The target is a tail fiber protein from Slashvirus, possibly a single domain of it: MTSYLYDDGNGLRTSARVEPTTGKPITDVSNMVKTKSGLWIPQTGTEDGAANVQVAGSDIMMPTHLQRQFTPQDKVATGISLTAGSTQTVFVADFDGFANFGVMSVPTTSHDYNLSVFCSPDGNTLVERNMKSGAGWGKSLTGASVGAFVMIQITNNSGAAATYDIWLRKFN

The starting design is a 68-residue minibinder: MNFKELYRQQKEIKRQVKKEFLAEDPNATDEDLSRATSLAIQLAIQAGSTDITEPVKQAIAEVKKELQ

This is the structural model for those sequences.
Amino acid sequence: MTSYLYDDGNGLRTSARVEPTTGKPITDVSNMVKTKSGLWIPQTGTEDGAANVQVAGSDIMMPTHLQRQFTPQDKVATGISLTAGSTQTVFVADFDGFANFGVMSVPTTSHDYNLSVFCSPDGNTLVERNMKSGAGWGKSLTGASVGAFVMIQITNNSGAAATYDIWLRKFN
Amino acid sequence: MNFKELYRQQKEIKRQVKKEFLAEDPNATDEDLSRATSLAIQLAIQAGSTDITEPVKQAIAEVKKELQ
């Protein structure tokens, strides 16, 4: 162990270890935190050398590692039959904090129908409608989550009864 | 129509369909339960009632009839 003396900033001389290959000083330091009473104490840690930290309440958003999240593709309606010209609410979901949704509808036959999604901030007020219309077999619709809940609705615009399967996915 | 209450009702319907359908037919498949749940939700919405008892019974009976 090799050392040299230096001033500690309080007018006292102290020693530092040096790296034995280069001769450069090794400064032994501890992270210190100031208590409410004004006393500086060492930051605590675990026996494995990890620092103990406590996150106090914060008004700011702290960036973290962002990871893409999906719910599984969920079949939310199986074999729902609608008479000619009728409209039916099929399913209501909350967004569970996801930013986006995807809905797919698959009828048993190609026909003219609407796939509609409504969003609500409070469960009573309808704020936005996203709709895919016209003749077709399958339809899909994606959108932003602009509220706490989404309602899925089908309108059968054809002259015959039709049957639908519907899937929902939520994602960021 | 309240989205929040409808969402809660849908969860209750799913639980009740699973309980009652399996009690009547222990061999009911996940597809049978999904079909019955979807139909019960449709019937409950059409009725506009908070009581799910009749929609659940009707849905299970209809799905069992389809399986015959």

The site consists mainly of target strands, including K75 to S81, Q88 to A93, S120, F149 and M151, with loop residues such as D94, G123, N124 and L126. Binder helix 1 lies against V92, F149 and the G123 loop, while helix 2 runs from K75 across T78 and I80 to Q88, T89 and F91. Residues numbered 75 or higher always belong to the target.

All structures and binding outcomes here are computed predictions, and none comes from an experiment. Each mutant is compared with the parent sequence, the best design up to that point.

## Mutant 1: N2A and F3Y

Binder N2, just ahead of helix 1, hydrogen-bonds to target N124. F3 sits in a largely nonpolar pocket that includes V92, L126, F149 and M151, and forms a backbone hydrogen bond with G123. With N2A and F3Y, predicted affinity is essentially unchanged, and the parent sequence stays. A2 only grazes the loop, and Y3 keeps the backbone bond but loses V92 and F149. A new backbone bond from K4 to G123 may compensate.

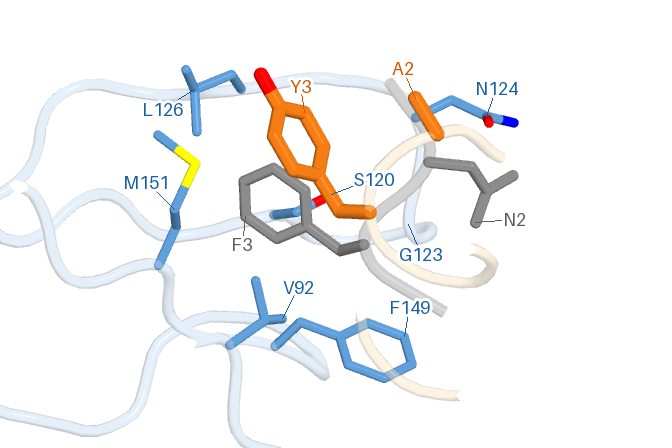
F3Y and N2A near target V92, G123, N124 and F149, with old side chains gray, new ones orange and target residues blue. Here and below, any dashes link polar atoms that lie close in one sampled model; the description keeps to bonds found in a majority of the models.

## Mutant 2: R35L and Q42R

In helix 2, R35 hydrogen-bonds to the target backbone at T78 and G79, while Q42 lies against I80 and Q88 and bonds to the S81 backbone. Predicted affinity falls sharply with R35L and Q42R, and no reliable pose emerges. Leucine cannot make arginine's side-chain hydrogen bonds, and R42 may be too long, but the effects cannot be separated.

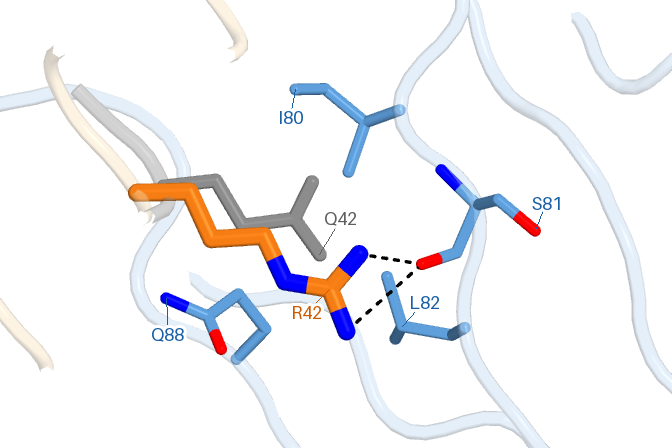
Q42R beside target I80, S81, L82 and Q88.

## Mutant 3: Q42N

Q42N shortens the side chain that reaches target I80, S81 and Q88 by one methylene. Predicted affinity falls, and the binder's placement becomes uncertain. Since the amide is retained, the likely cause is lost reach or packing.

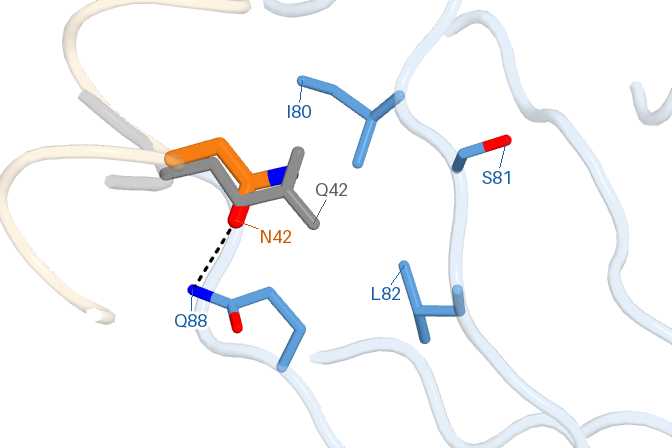
Q42N with target I80, S81, L82 and Q88.

## Mutant 4: E31Q and R35S

E31Q neutralizes the helix 2 residue that forms a salt bridge with target K75, and R35S shortens the one bonded to T78 and G79. The result is a fall in predicted affinity. Q31 and S35 hardly reach the target, and F3 loses touch with F118. Losing the polar links at this end of helix 2 probably explains the decline.

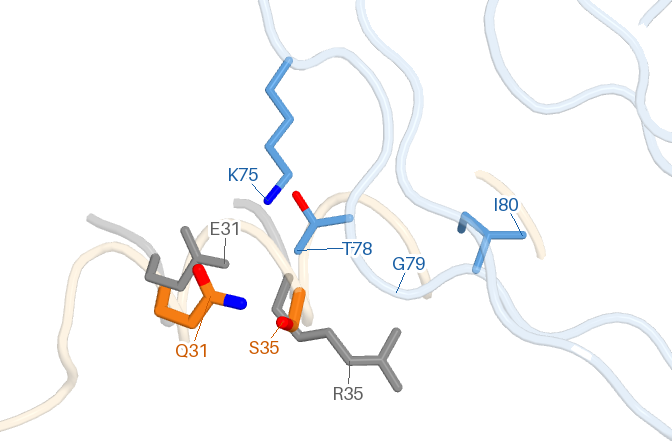
R35S and E31Q near target K75, T78, G79 and I80.

## Mutant 5: N2E and R35T

N2E places a negative charge where the binder meets target G123 and N124, while R35T removes the arginine lying along T78 and G79. Predicted affinity falls steeply, with no dependable model of the complex. Like leucine and serine, threonine probably cannot replace arginine's long-reaching hydrogen bonds, although E2 may also contribute.

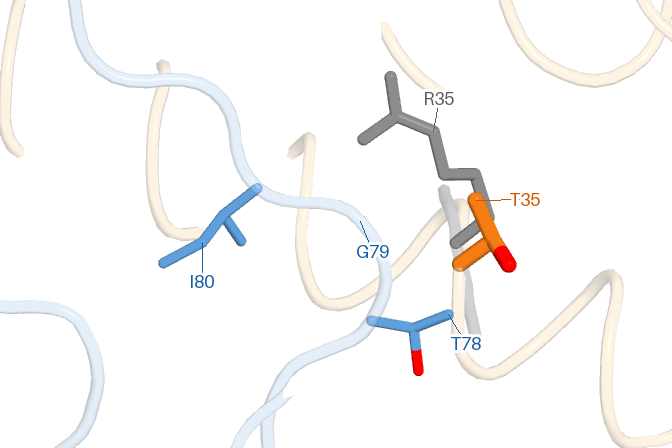
R35T next to target T78, G79 and I80.

## Mutant 6: L39V

L39V trims a helix 2 residue that only brushes target I80. Predicted affinity holds about level, so the starting design remains the parent sequence. V39 makes the same marginal contact, suggesting that neither side chain contributes much.

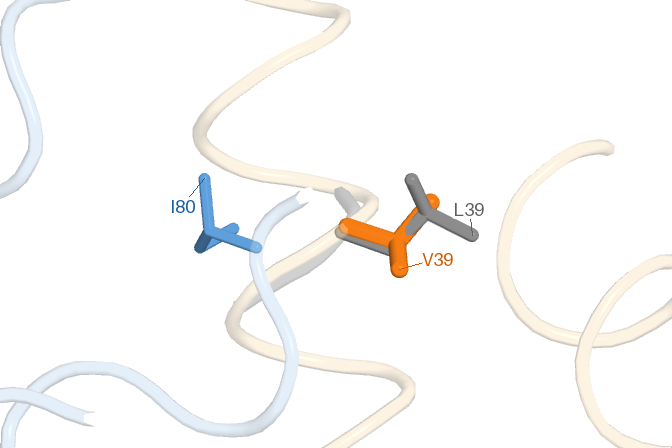
L39V beside target I80.

## Mutant 7: N2T, F3T, K4V and S38I

N2T, F3T and K4V alter the residues at target N124, in the pocket and against F149, respectively. S38I replaces a helix 2 serine that fits against A77, T78 and I80 and bonds to the T78 backbone. Predicted affinity falls a long way, and the pose is unresolved. Threonine may underfill the pocket and isoleucine may crowd the strand, but no single cause is established.

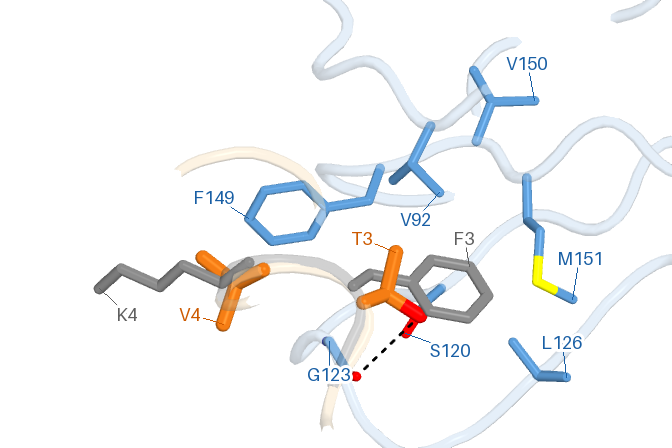
F3T and K4V among target V92, G123, L126, F149 and M151.

## Mutant 8: L6M

L6M changes a helix 1 residue that rests on target V92. Predicted affinity rises, and this mutant becomes the parent sequence. M6 still contacts V92, and Y7 gains a hydrogen bond to D96, while N2 loses its bond to N124 and F3 loses F118 and V150. Flexible methionine may let the helix settle differently, though these mixed changes do not clearly explain the gain.

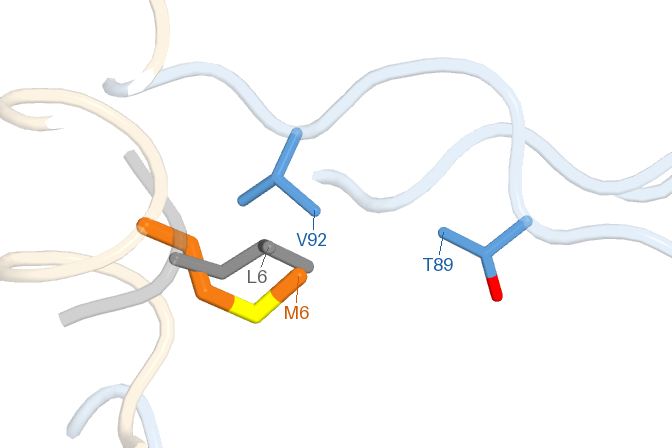
L6M near target T89 and V92.

## Mutant 9: F3W, Y7Q, I41A and Q42N

F3W enlarges the pocket residue, and Y7Q removes the ring that meets target A93, D94 and D96. In helix 2, I41A shrinks the side chain on F91, and Q42N shortens the one on I80 and Q88. A large fall in predicted affinity follows, without a credible pose. Q42N is already unfavorable alone, and crowding by W3 or lost packing at 7 and 41 could add to the cost.

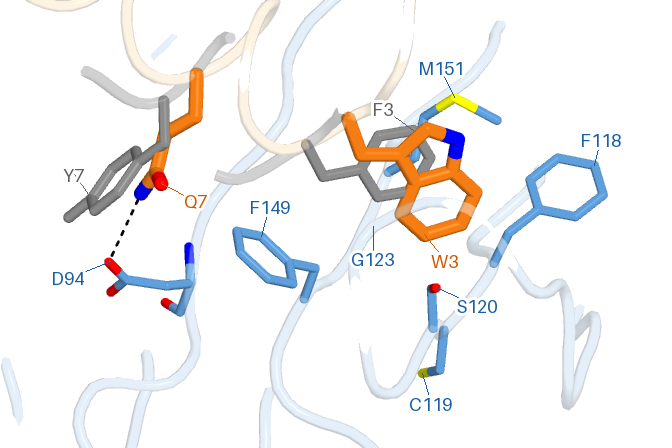
F3W and Y7Q with target D94, F118, S120, G123, F149 and M151.

## Mutant 10: K4R and Q42L

K4R keeps a positive charge on the residue against target F149. Q42L removes the amide that bonds to S81 from the side chain lying on I80 and Q88. Together they make predicted affinity rise, and both are carried forward. R4 retains F149, and L42 retains I80 and Q88 without the hydrogen bond. Nonpolar packing may suit position 42, or arginine may lie better on the aromatic ring; neither replacement is tested alone.

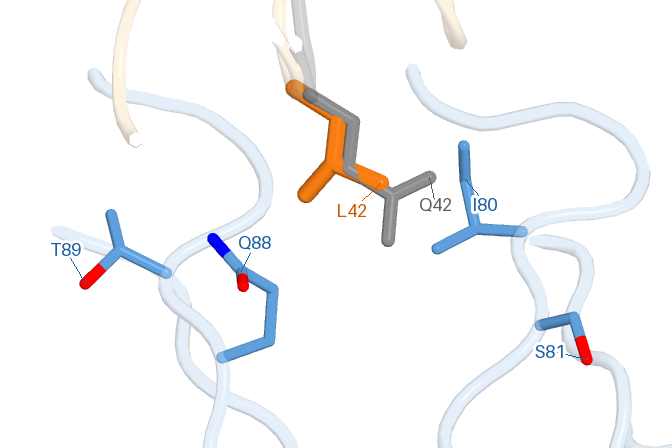
Q42L against target I80, S81, Q88 and T89.

## Mutant 11: R4M and L42Y

R4M removes the charge beside target F149, and L42Y puts an aromatic ring where leucine meets I80 and Q88. Predicted affinity falls markedly, and the binder cannot be placed with confidence. Tyrosine may be too bulky, as arginine may be in mutant 2, or M4 may forfeit a cation–aromatic attraction.

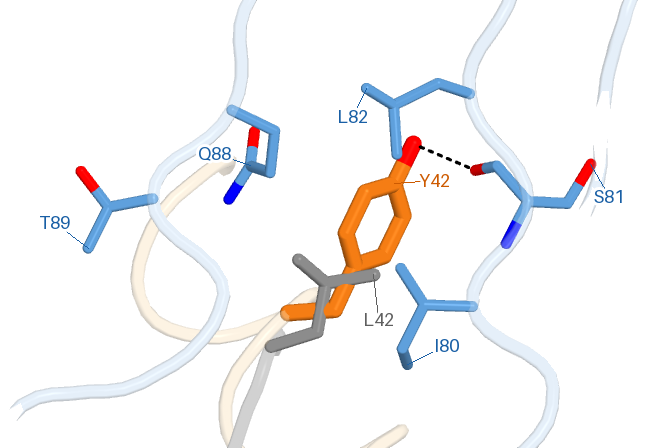
L42Y near target I80, S81, L82, Q88 and T89.

## Mutant 12: Y7K and L39K

Y7 now contacts target A93 and D94 and hydrogen-bonds to D96 and K170, while L39 skims I80. When Y7K and L39K make both lysine, predicted affinity falls. K7 forms a salt bridge with D94 but gives up tyrosine's other partners, and K39 only grazes G79. Q46 gains packing on Q88, but N2 loses G123 and R35 loses its bond to G79. The exposed salt bridge apparently cannot offset these losses.

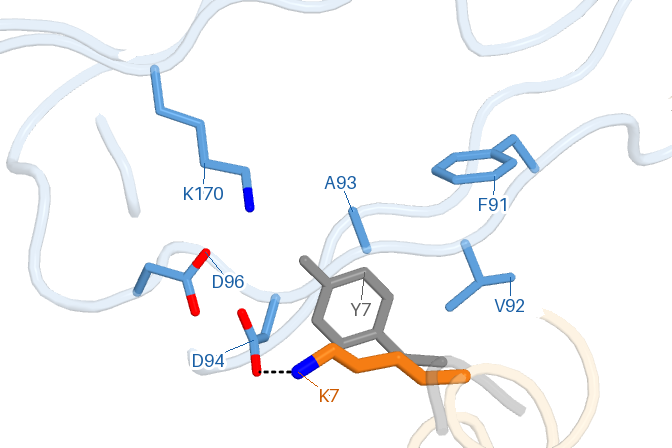
Y7K with target V92, A93, D94, D96 and K170.

## Mutant 13: F3Y

F3Y, this time alone, adds a hydroxyl to the ring in the target's V92, L126, F149 and M151 pocket. Predicted affinity falls. Y3 keeps all of phenylalanine's partners, so the contacts offer no explanation. Burying a hydroxyl may be costly here, whereas in mutant 1, with N2A and an earlier parent sequence, tyrosine sits differently and the pair is neutral.

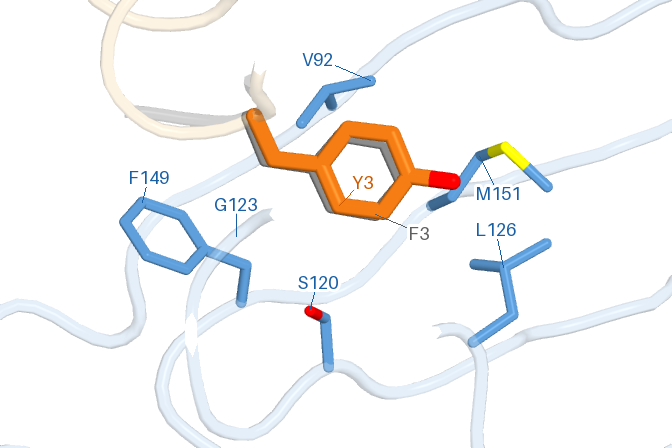
F3Y among target V92, S120, G123, L126, F149 and M151.

## Mutant 14: F3L and Y7F

F3L makes the pocket residue smaller and aliphatic, and Y7F removes the hydroxyl from the residue bonded to target D96 and K170. Predicted affinity rises, and the pair enters the parent sequence. L3 loses S120 but keeps the pocket's nonpolar residues and the G123 backbone bond. F7 gives up the hydrogen bonds and adds V92 and F149 to its contacts with A93 and D94. The two side chains may cover this hydrophobic patch better together.

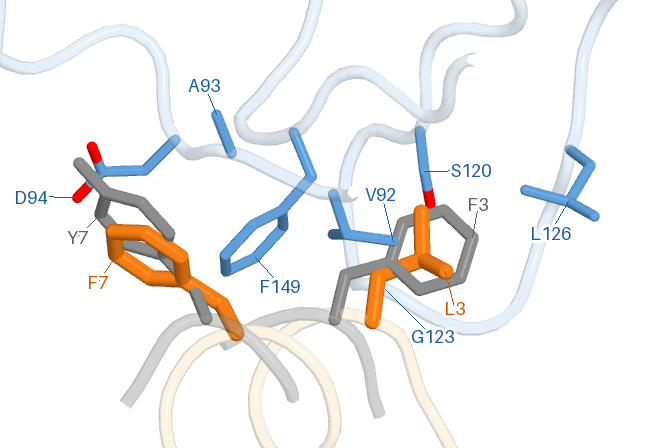
F3L and Y7F against target V92, A93, D94, L126 and F149.

## Mutant 15: L3F and I45A

L3F restores phenylalanine to the pocket, while I45A truncates the helix 2 residue resting on target T89. Here predicted affinity falls substantially. F3 resumes its former contacts, but A45 loses T89 and scarcely meets Q88, and Q46 loses its hydrogen bond to Q88. Because earlier parent sequences accommodate F3, the loosened end of helix 2 is the likelier cause, although I45A is not isolated.

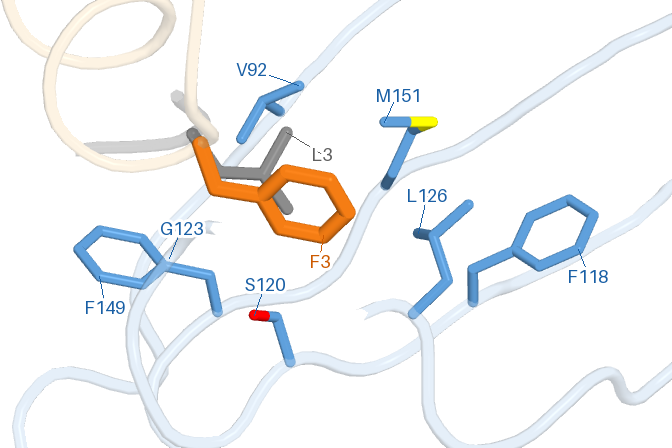
L3F with target V92, F118, S120, L126, F149 and M151.

## Mutant 16: L3I, F7M, Q10T and S38V

L3I and F7M reshape the side chains on target V92 and F149. Q10T shortens a helix 1 residue that touches F91 and bonds to the V92 backbone, and S38V removes the hydroxyl next to T78. Predicted affinity falls heavily, leaving no trustworthy pose. Lost hydrogen bonds may be responsible, as may three new β-branched residues, which are less favorable in helices.

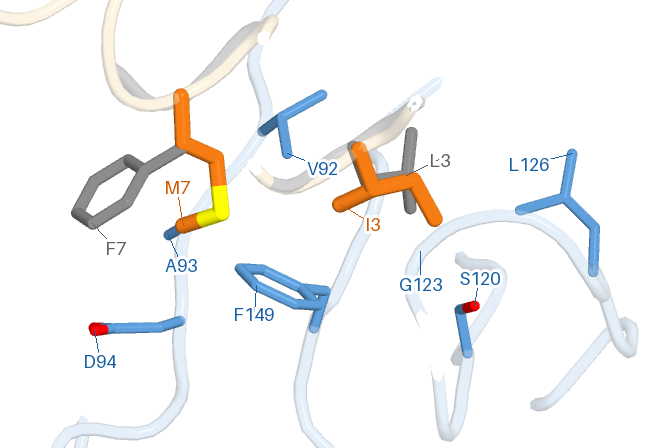
L3I and F7M, laid onto the parent sequence's pose, near target V92, D94, L126 and F149.

## Mutant 17: M6I, R8E, L43R and L67A

M6I changes the residue on target V92. R8E, L43R and L67A, in helices 1, 2 and 3 respectively, alter residues with no persistent target contact. Predicted affinity rises, and all four replacements are kept. I6 still lies on V92, the other three remain off the interface, and Q46 adds packing against Q88. These small changes leave the gain largely unexplained; effects on the binder's own fold or surface charge are possible.

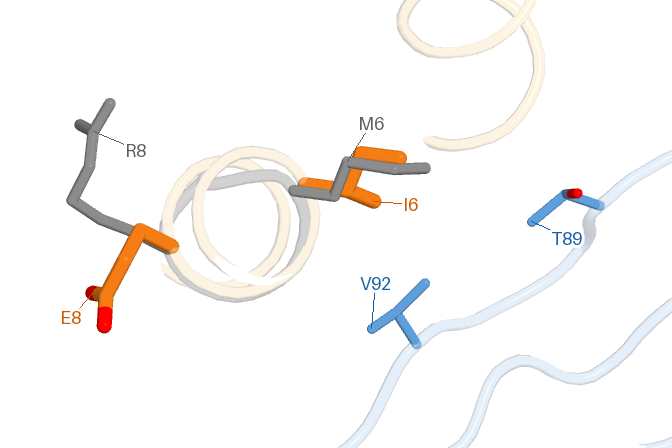
M6I and R8E near target T89 and V92.

## The final design

Mutant 17 is the best design overall, with a confidently modelled interface and predicted affinity far above that of the start. It carries F3L, K4R, L6I, Y7F, R8E, Q42L, L43R and L67A: MNLREIFEQQKEIKRQVKKEFLAEDPNATDEDLSRATSLAILRAIQAGSTDITEPVKQAIAEVKKEAQ

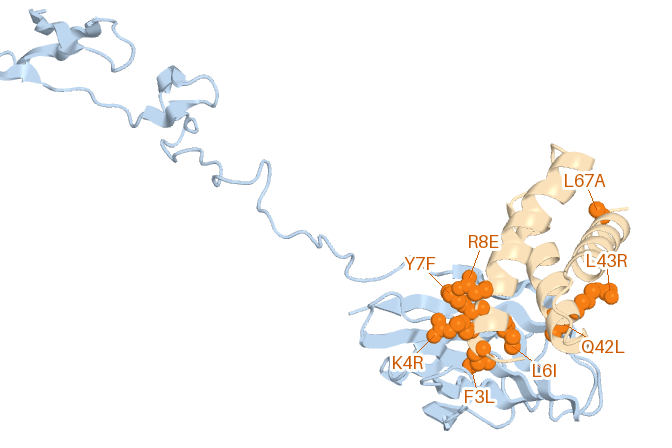
The whole final complex, with the target pale blue, the binder pale orange and side chains that differ from the start as orange spheres.

## What the target asks of a binder

On helix 1, the predictions favor nonpolar side chains over target V92 and F149: leucine at binder position 3, with its backbone bonded to G123, phenylalanine at 7, and isoleucine or methionine at 6. Arginine at 4 lies against F149, and glutamine at 10 bonds to the V92 backbone.

On helix 2, they favor keeping the polar contacts of E31 with target K75, of S34 and S38 with T78, and of R35 with the T78 and G79 backbone. Farther along, medium-sized aliphatic residues at 41, 42 and 45 cover F91, Q88 and T89, and Q46 bonds to Q88. Position 39 tolerates leucine or valine.

The predictions argue against asparagine at 42 and, in the later parent sequence, tyrosine at 3. Combined replacements also suggest, less firmly, avoiding loss of R35, arginine or tyrosine at 42, β-branched residues at 3 or 38, lysine at 7 and alanine at 45.